The target was a DUF1036 domain-containing protein from Pseudomonadota, possibly represented here by a single domain. Its binding site combined strands rich in aromatic residues with largely polar loop and helical positions.

Target sequence: MRRFLILLATLSIVYAPNAAQAWFKFRNKTSATVWVSFLWYSPGCSDGGDWTKKGWWKLEPGQIKTVFGGDLQSVNTYYYYYAESSDGTKWSGPFNICVPPSAYEWCINTCCSPTCRTVGFREKYIGSYNNYTVNLVK

Starting nanobody (VHH) sequence: QVQLQESGGGLVQPGGSLRLSCAASGFTFSDYPMSWVRQAPGEGREWVSSINPNGGRSYYADSVKGRFTIARDNVKNTLYLLMDSLKSDDTAVYYCARVTFADSQRSWGQGTQVTVSS

Predicted starting complex, target first:
Amino acid sequence: MRRFLILLATLSIVYAPNAAQAWFKFRNKTSATVWVSFLWYSPGCSDGGDWTKKGWWKLEPGQIKTVFGGDLQSVNTYYYYYAESSDGTKWSGPFNICVPPSAYEWCINTCCSPTCRTVGFREKYIGSYNNYTVNLVK
Amino acid sequence: QVQLQESGGGLVQPGGSLRLSCAASGFTFSDYPMSWVRQAPGEGREWVSSINPNGGRSYYADSVKGRFTIARDNVKNTLYLLMDSLKSDDTAVYYCARVTFADSQRSWGQGTQVTVSS
Repeated sequence: MRRFLILLATLSIVYAPNAAQAWFKFRNKTSATVWVSFLWYSPGCSDGGDWTKKGWWKLEPGQIKTVFGGDLQSVNTYYYYYAESSDGTKWSGPFNICVPPSAYEWCINTCCSPTCRTVGFREKYIGSYNNYTVNLVK
Repeated sequence: QVQLQESGGGLVQPGGSLRLSCAASGFTFSDYPMSWVRQAPGEGREWVSSINPNGGRSYYADSVKGRFTIARDNVKNTLYLLMDSLKSDDTAVYYCARVTFADSQRSWGQGTQVTVSS
């Protein structure tokens, strides 16, 4: 009796989260290695800022990686990224953000000295899509 | 020009209720998450609540969960904060804000004063 009730609860949970998974992905369509940093809205982040920045996803030529999961529309219609490649190509924009040289997941106001640098993130409007892939091309 | 005008504050007794409004203009309101923040005298700004662009998901600081409700009307371009069970600790100037990275680097507007006192 008790095991059947647990199984019913488990089946309900399984059906809910798998109906439509939403992802933010990057695909490296270049012949160089690319490193990506990603920024999303996260209210109440611990350093007093409401944004989280995370990097670096390393993408070899042709590689695709998921950088953010869940329903994209339930968080924001604007996402932010910066990318740079081993051949000197940059995917950048006007939003100056402090980033470290190594892997990180920080609230937006966190920075370091002397190894951090400022790079320009770009804004990405995703419209009505619940999942989105940025193709990094040269 | 982005313009946000808060209203609906006032003096209220503990346990009372208020509804704040924020009229938005100068941008496509329905494209942006919106938030409420507050600042008590002599203190830093405290995030209170946020709502996603279509209104389907809301977020609350632990200090206001269960008492405050954020809502938006994308036809009227208006953000709301319904405050119930108000306490003296809720006394502050309340500001609305558009949530983009650019706006997180700007000064806040005038706000609306909420005072909870017996």

Residues were numbered sequentially along each chain, without an antibody numbering scheme. In the starting nanobody, CDR3 lay against a hydrophobic patch around target W51, Y80 and F95. CDR1 and CDR2 met the target between S74 and Y78, while binder W47 and S50 faced the stretch from target Y41 to G44. All structures were computed, and every reported effect rested on an assessment of the predicted interface rather than on a measurement. Each step altered the best design so far, termed the incumbent, and was compared with it.

## Step 1: F101S and S104F

For F101S with S104F, both in CDR3, the predicted binding verdict was unfavorable. Binder F101 had nestled among target L39, W51, Y80, F95, I97 and I108, while S104 only grazed target W51. The variant could not be placed reliably. Serine plausibly left the hydrophobic patch uncovered, although the two changes were not separated.

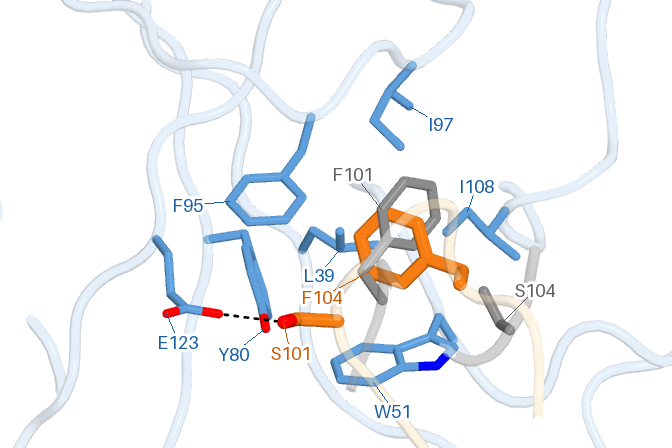
F101S and S104F near target W51, Y80 and F95, with old side chains in gray, new ones in orange and target residues in blue. These views use one predicted model apiece and draw its polar contacts as dashes; the text goes by what most predictions agree on, which may be fewer bonds.

## Step 2: S35F

The next change, S35F in CDR1, left predicted binding about the same. Serine and phenylalanine alike made only marginal contact with target Y41, so the larger side chain added no evident packing. The starting design remained the incumbent.

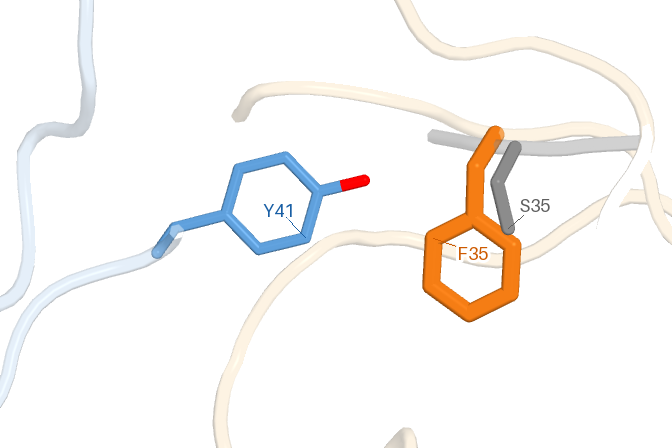
S35F beside target Y41.

## Step 3: D31Y and T100Y

In terms of modelled binding, D31Y with T100Y was neither a gain nor a loss. In CDR1, Y31 kept the backbone hydrogen bond to target T77 and added packing and a hydrogen bond with target Y125. In CDR3, Y100 exchanged faint contacts with target W51 and Y80 for packing and a hydrogen bond with E123. Binder N52 also replaced Y59 in bonding to the target S74 backbone. The added contacts brought no clear advantage, and neither change was kept.

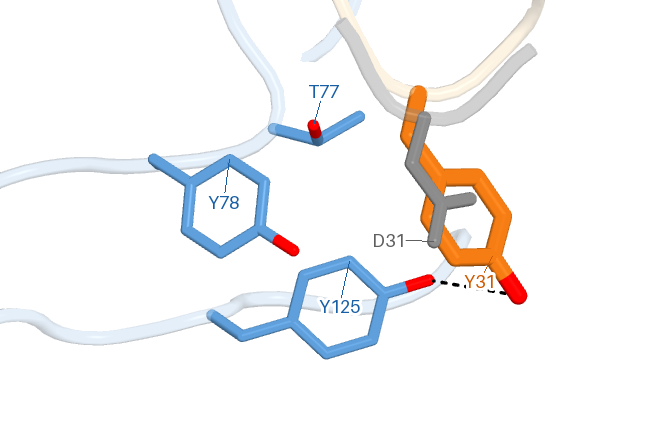
D31Y with target T77, Y78 and Y125.

## Step 4: D31N

D31N was a predicted gain for binding and entered the incumbent. The contacts did not explain this, since N31 lost the backbone hydrogen bond to target T77 and only brushed target T77, Y78 and Y125. Removing a negative charge at nearly constant size may have helped.

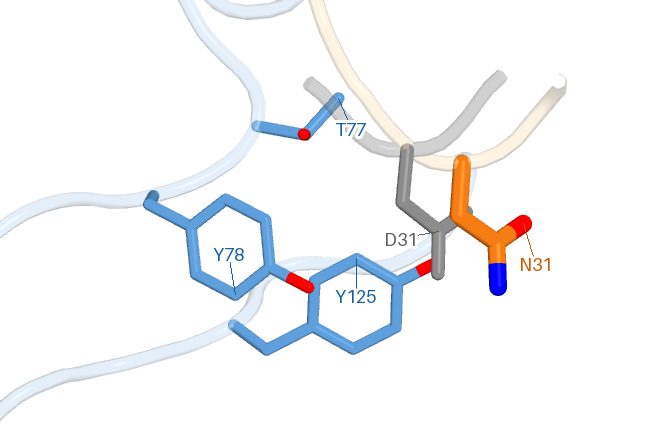
D31N with target T77, Y78 and Y125.

## Step 5: F101L and S104Y

For F101L with S104Y, the computed binding verdict was favorable, and both were carried forward. Binder L101 no longer reached target I97 and I108, but retained the packing against L39, W51, Y80 and F95 and the backbone hydrogen bond to Y80. Binder Y104 lay against target D50 and W51, a surface that serine had scarcely reached, and binder V99 gained packing with W51. Leucine thus appeared sufficient for the hydrophobic patch while tyrosine extended the covered area, though this step could not apportion the credit.

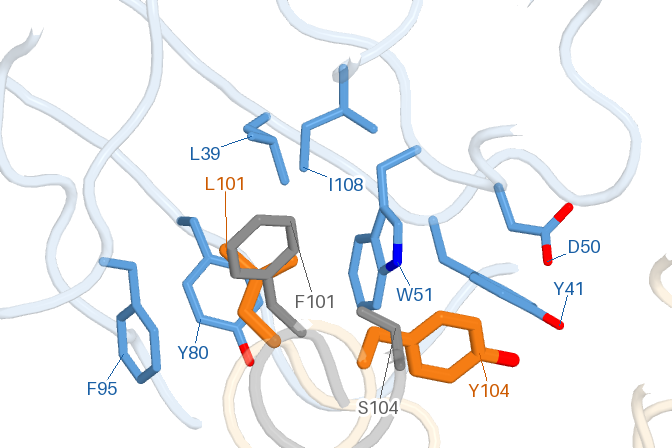
F101L and S104Y among target L39, D50, W51, Y80 and F95.

## Step 6: V99I and Y104S

The next pair was V99I and Y104S in CDR3. It hurt predicted binding and was set aside. Like valine, I99 contacted target Y41, W51 and N76 and kept the backbone hydrogen bond to N76. Serine at 104 gave up the packing against target D50 and W51, and binder S50 lost its hydrogen bond to target Y41. Loss of the ring was a plausible cause, but a cost from isoleucine could not be excluded.

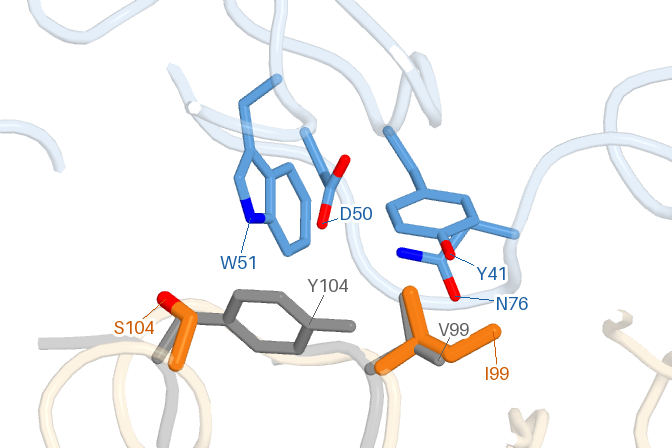
V99I and Y104S with target Y41, D50, W51 and N76.

## Step 7: T100P and Y104D

In terms of predicted binding, T100P with Y104D fell far behind the incumbent. Binder T100 had rested against target Y78, and Y104 against target D50 and W51, but no dependable arrangement emerged for the variant. Proline may have distorted the CDR3 backbone between two hydrogen-bonded residues, while aspartate would have replaced a ring with a negative charge near target D50.

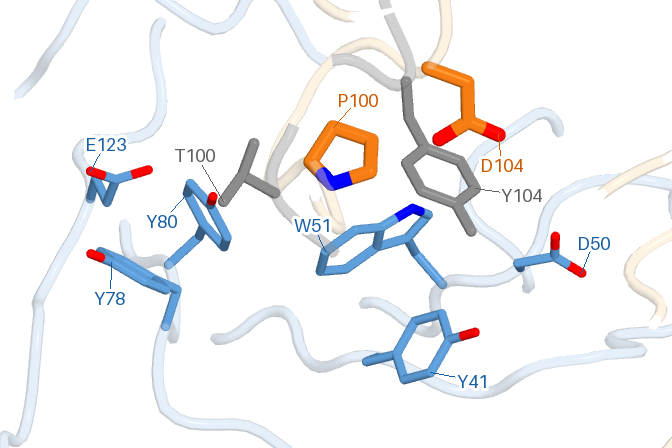
T100P and Y104D laid onto the incumbent's pose, with target D50, W51, Y78 and Y80.

## Step 8: N31R and Y104R

N31R with Y104R was a loss for modelled binding, and the incumbent stood. Binder R31 made a backbone hydrogen bond to target T77 and leaned on Y125, both of which asparagine had only skimmed. Binder R104 left target D50 and W51 to contact I108 and hydrogen-bond to N109. Framework W47 also lost its hydrogen bond to target Y41. The new interactions apparently did not repay those surrendered.

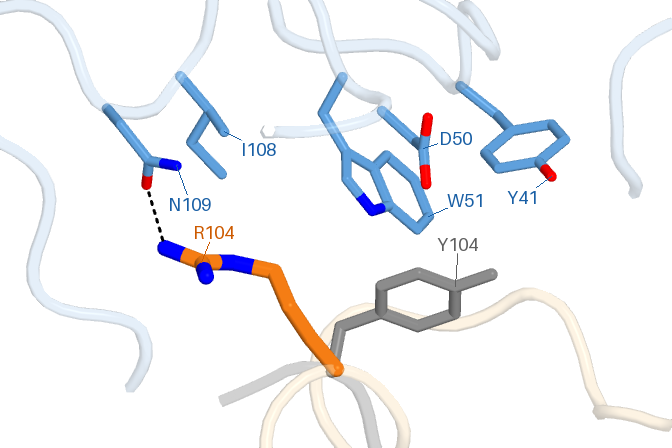
Y104R with target D50, W51, I108 and N109.

## Step 9: V99M and Y104W

For V99M with Y104W, the predicted binding verdict was strongly unfavorable. Binder M99 kept its backbone hydrogen bond but lost valine's packing against target W51 and N76. Binder W104 retained tyrosine's partners, reached target Y41 and hydrogen-bonded to target D50. The nanobody shifted, and its R45 formed a salt bridge with target D50, while its Y32 and W47 lost hydrogen bonds to target Y78 and Y41, respectively. The combined bulk may have displaced these supporting contacts, and the pair was rejected.

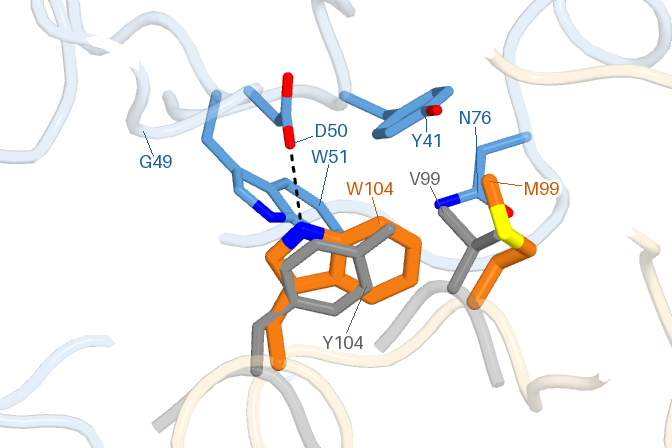
V99M and Y104W with target Y41, D50, W51 and N76.

## Step 10: R57V and L101Y

R57V in CDR2 was then combined with L101Y. The pair weakened predicted binding and was not retained. Valine, like arginine, hardly engaged target S74. Binder Y101 kept leucine's contacts and extended to target I97 and I108, while Y104 gained packing and a hydrogen bond with target Y41. These contacts did not account for the decline, although a hydroxyl may have been costly in the hydrophobic patch.

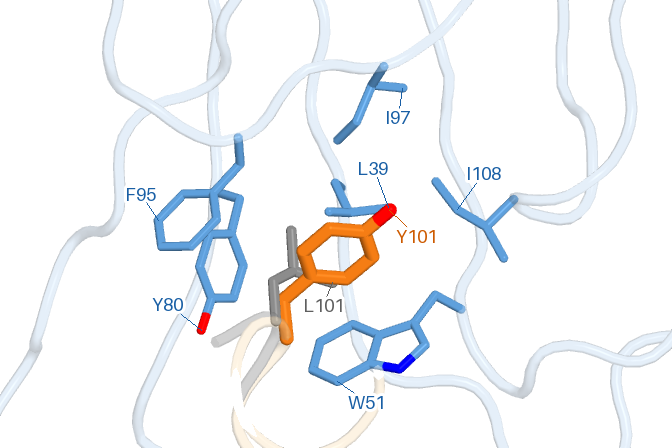
L101Y among target L39, W51, Y80, F95, I97 and I108.

## Step 11: P53H and R57Y

In terms of computed binding, P53H with R57Y improved on the incumbent, and both CDR2 changes were adopted. Binder Y57 settled against target S74, which arginine had barely reached, whereas H53 traded proline's packing with target T77 for light contact with Q73 and T77. Elsewhere, binder N31 gained a backbone hydrogen bond to target T77, and binder P33 and Y104 gained packing with target N76 and I108, respectively. The benefit may have come from either residue or from this wider adjustment.

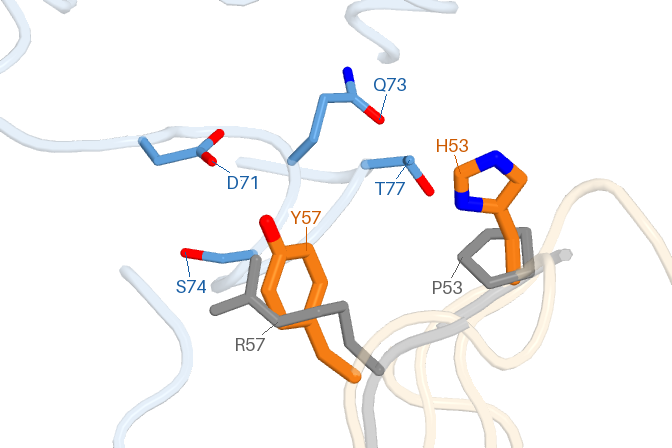
P53H and R57Y with target D71, Q73, S74 and T77.

## Step 12: P33L and V99W

P33L in CDR1 with V99W was a large loss for predicted binding and was discarded. Both original residues had lain against target N76, with V99 also meeting target Y41 and W51. The variant had no trustworthy placement, so crowding around target N76 by two larger side chains remained an inference.

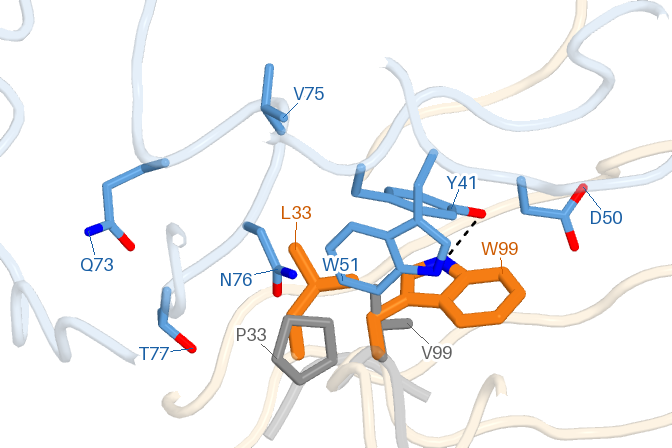
P33L and V99W with target Y41, W51, N76 and T77.

## Step 13: Y104N

For Y104N alone, the modelled binding verdict was unfavorable. In this incumbent, Y104 contacted target W51 and I108 and hydrogen-bonded to N109. Asparagine merely grazed the first two, and binder Q105 lost its hydrogen bond to the target N96 backbone. A new bond from binder H53 to target Q73 did not compensate. This single change isolated the value of the tyrosine, which was kept.

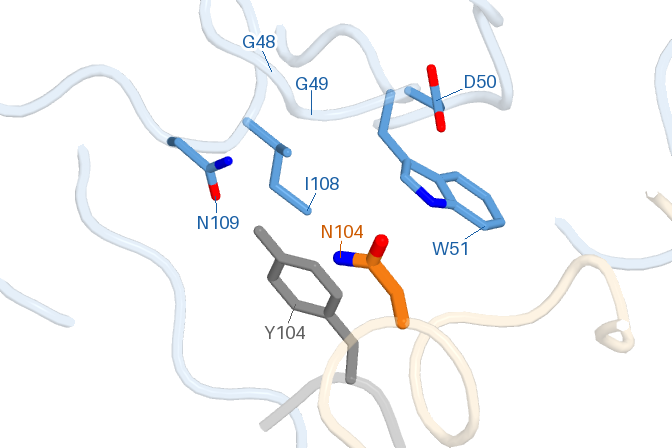
Y104N with target D50, W51, I108 and N109.

## Step 14: Y104D

The same position was next changed by Y104D, which lowered predicted binding and was not adopted. Aspartate retained only a faint contact with target W51, losing I108 and N109, and the bond from binder Q105 to target N96 again disappeared. The resemblance to neutral asparagine suggested that lost reach and packing could explain the result without invoking charge.

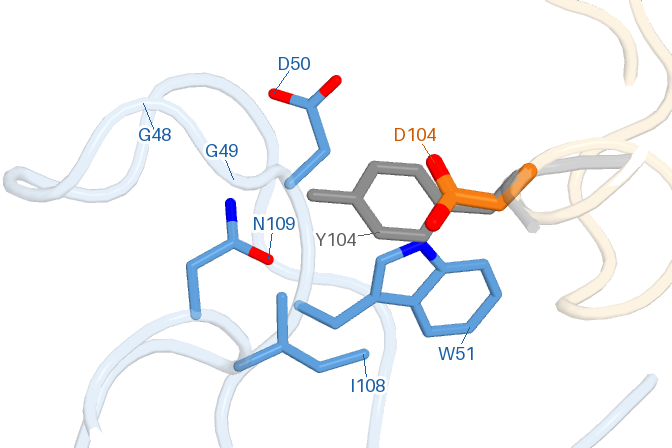
Y104D with target D50, W51, I108 and N109.

## Step 15: S50V and L101E

In terms of expected binding, S50V with L101E was a large setback relative to the incumbent. In CDR2, S50 had hydrogen-bonded to target Y41, while binder L101 had covered target L39, W51, Y80 and F95. The variant could not be positioned with confidence. Valine lacked the bonding hydroxyl and glutamate would have brought charge into a nonpolar patch, so either could have contributed.

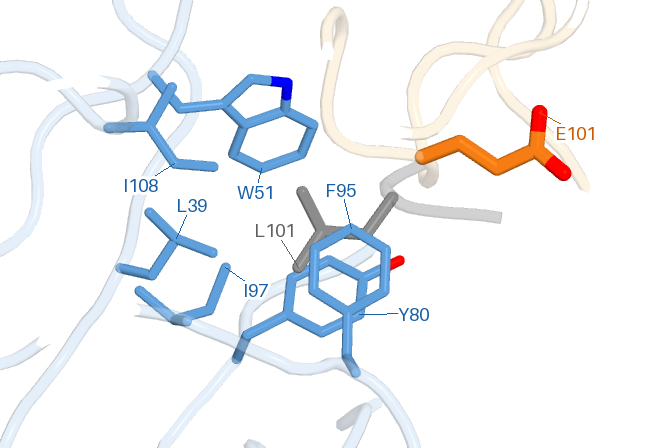
L101E with target L39, W51, Y80 and F95.

## Step 16: P33G

P33G was a gain for predicted binding and was carried forward. Glycine gave up proline's packing against target N76 and only skirted N76 and T77. In CDR2, however, N52 gained a hydrogen bond to the target Q73 backbone, and H53 both contacted and hydrogen-bonded to that residue. Binder Y104 lost target I108 and N109, and binder Q105 its bond to target N96. A smaller, more flexible residue may have let CDR2 seat more closely.

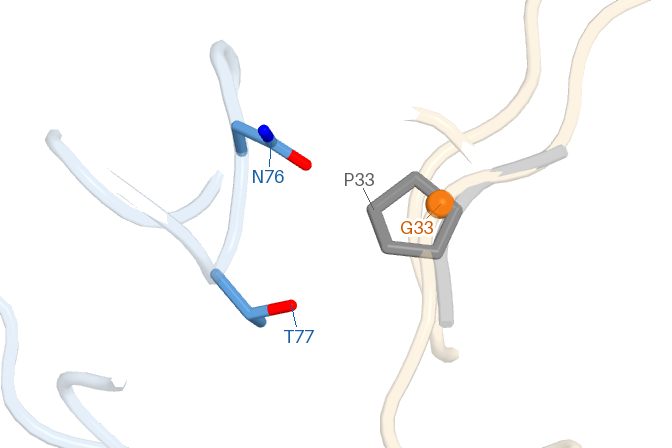
P33G beside target N76 and T77.

## Step 17: Y57R and Q105R

For Y57R with Q105R, the predicted binding verdict was unfavorable, and the incumbent stood. Binder R57 formed a salt bridge with target D71, replacing tyrosine's hydrogen bond there and its packing against target S74. In CDR3, R105 bonded to the target N96 backbone, where glutamine had made little contact. Hydrogen bonds from binder Y59 to target S74 and from binder V99 to target N76 were lost, which may have helped to outweigh these additions.

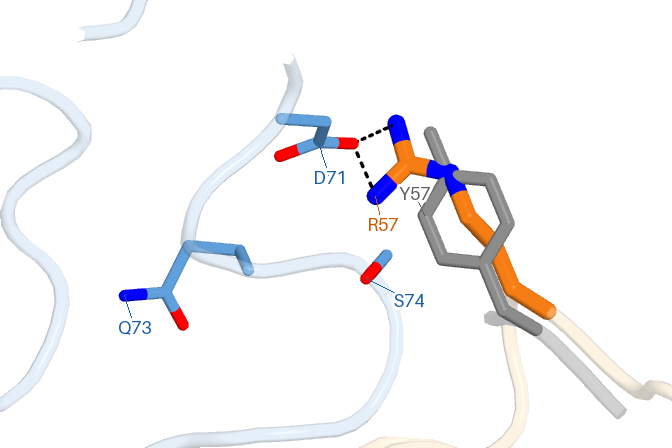
Y57R with target D71, Q73 and S74.

## The resulting design and the target's preferences

The best design carried D31N, P33G, P53H, R57Y, F101L and S104Y. It ranked far above the start in predicted binding, and its interface was modelled with confidence.

Final sequence: QVQLQESGGGLVQPGGSLRLSCAASGFTFSNYGMSWVRQAPGEGREWVSSINHNGGYSYYADSVKGRFTIARDNVKNTLYLLMDSLKSDDTAVYYCARVTLADYQRSWGQGTQVTVSS

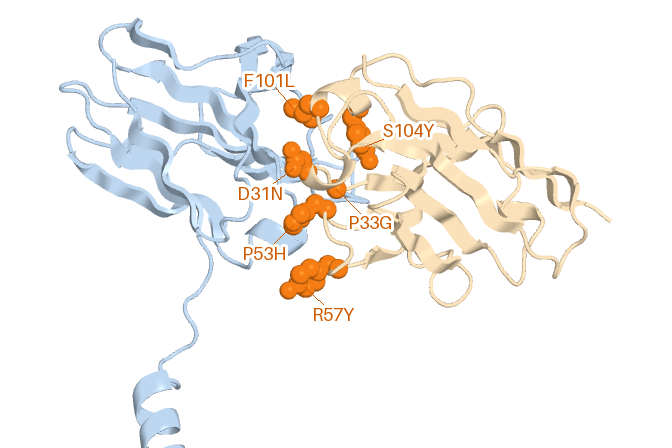
The whole final complex, with the target in pale blue, the binder in pale orange and side chains differing from the start as orange spheres.

The predictions favored a hydrophobic CDR3 centered on target W51. Compact V99 met target Y41, W51 and N76, L101 covered target L39, W51, Y80 and F95, and both made backbone hydrogen bonds. Binder T100 and A102 added packing against target Y78 and F95. At binder position 104, tyrosine lay against target D50 and W51 and outperformed asparagine and aspartate in direct comparisons, whereas the preferences at 99 and 101 rested on paired changes.

Around this center, the predictions favored largely uncharged hydrogen-bonding residues. Binder N31 and Y32 engaged target T77, Y78 and Y125, binder W47 and S50 held target Y41, and binder N52, H53, Y57 and Y59 lined target D71, Q73 and S74. Single changes supported asparagine at binder position 31 and glycine at 33.

The predictions disfavored small polar residues at binder position 104, as well as combinations containing larger residues at 33 or 99, proline at 100, or a polar or charged group at 101. Additional contacts, even salt bridges, did not ensure better predicted binding, particularly when existing hydrogen bonds were lost elsewhere.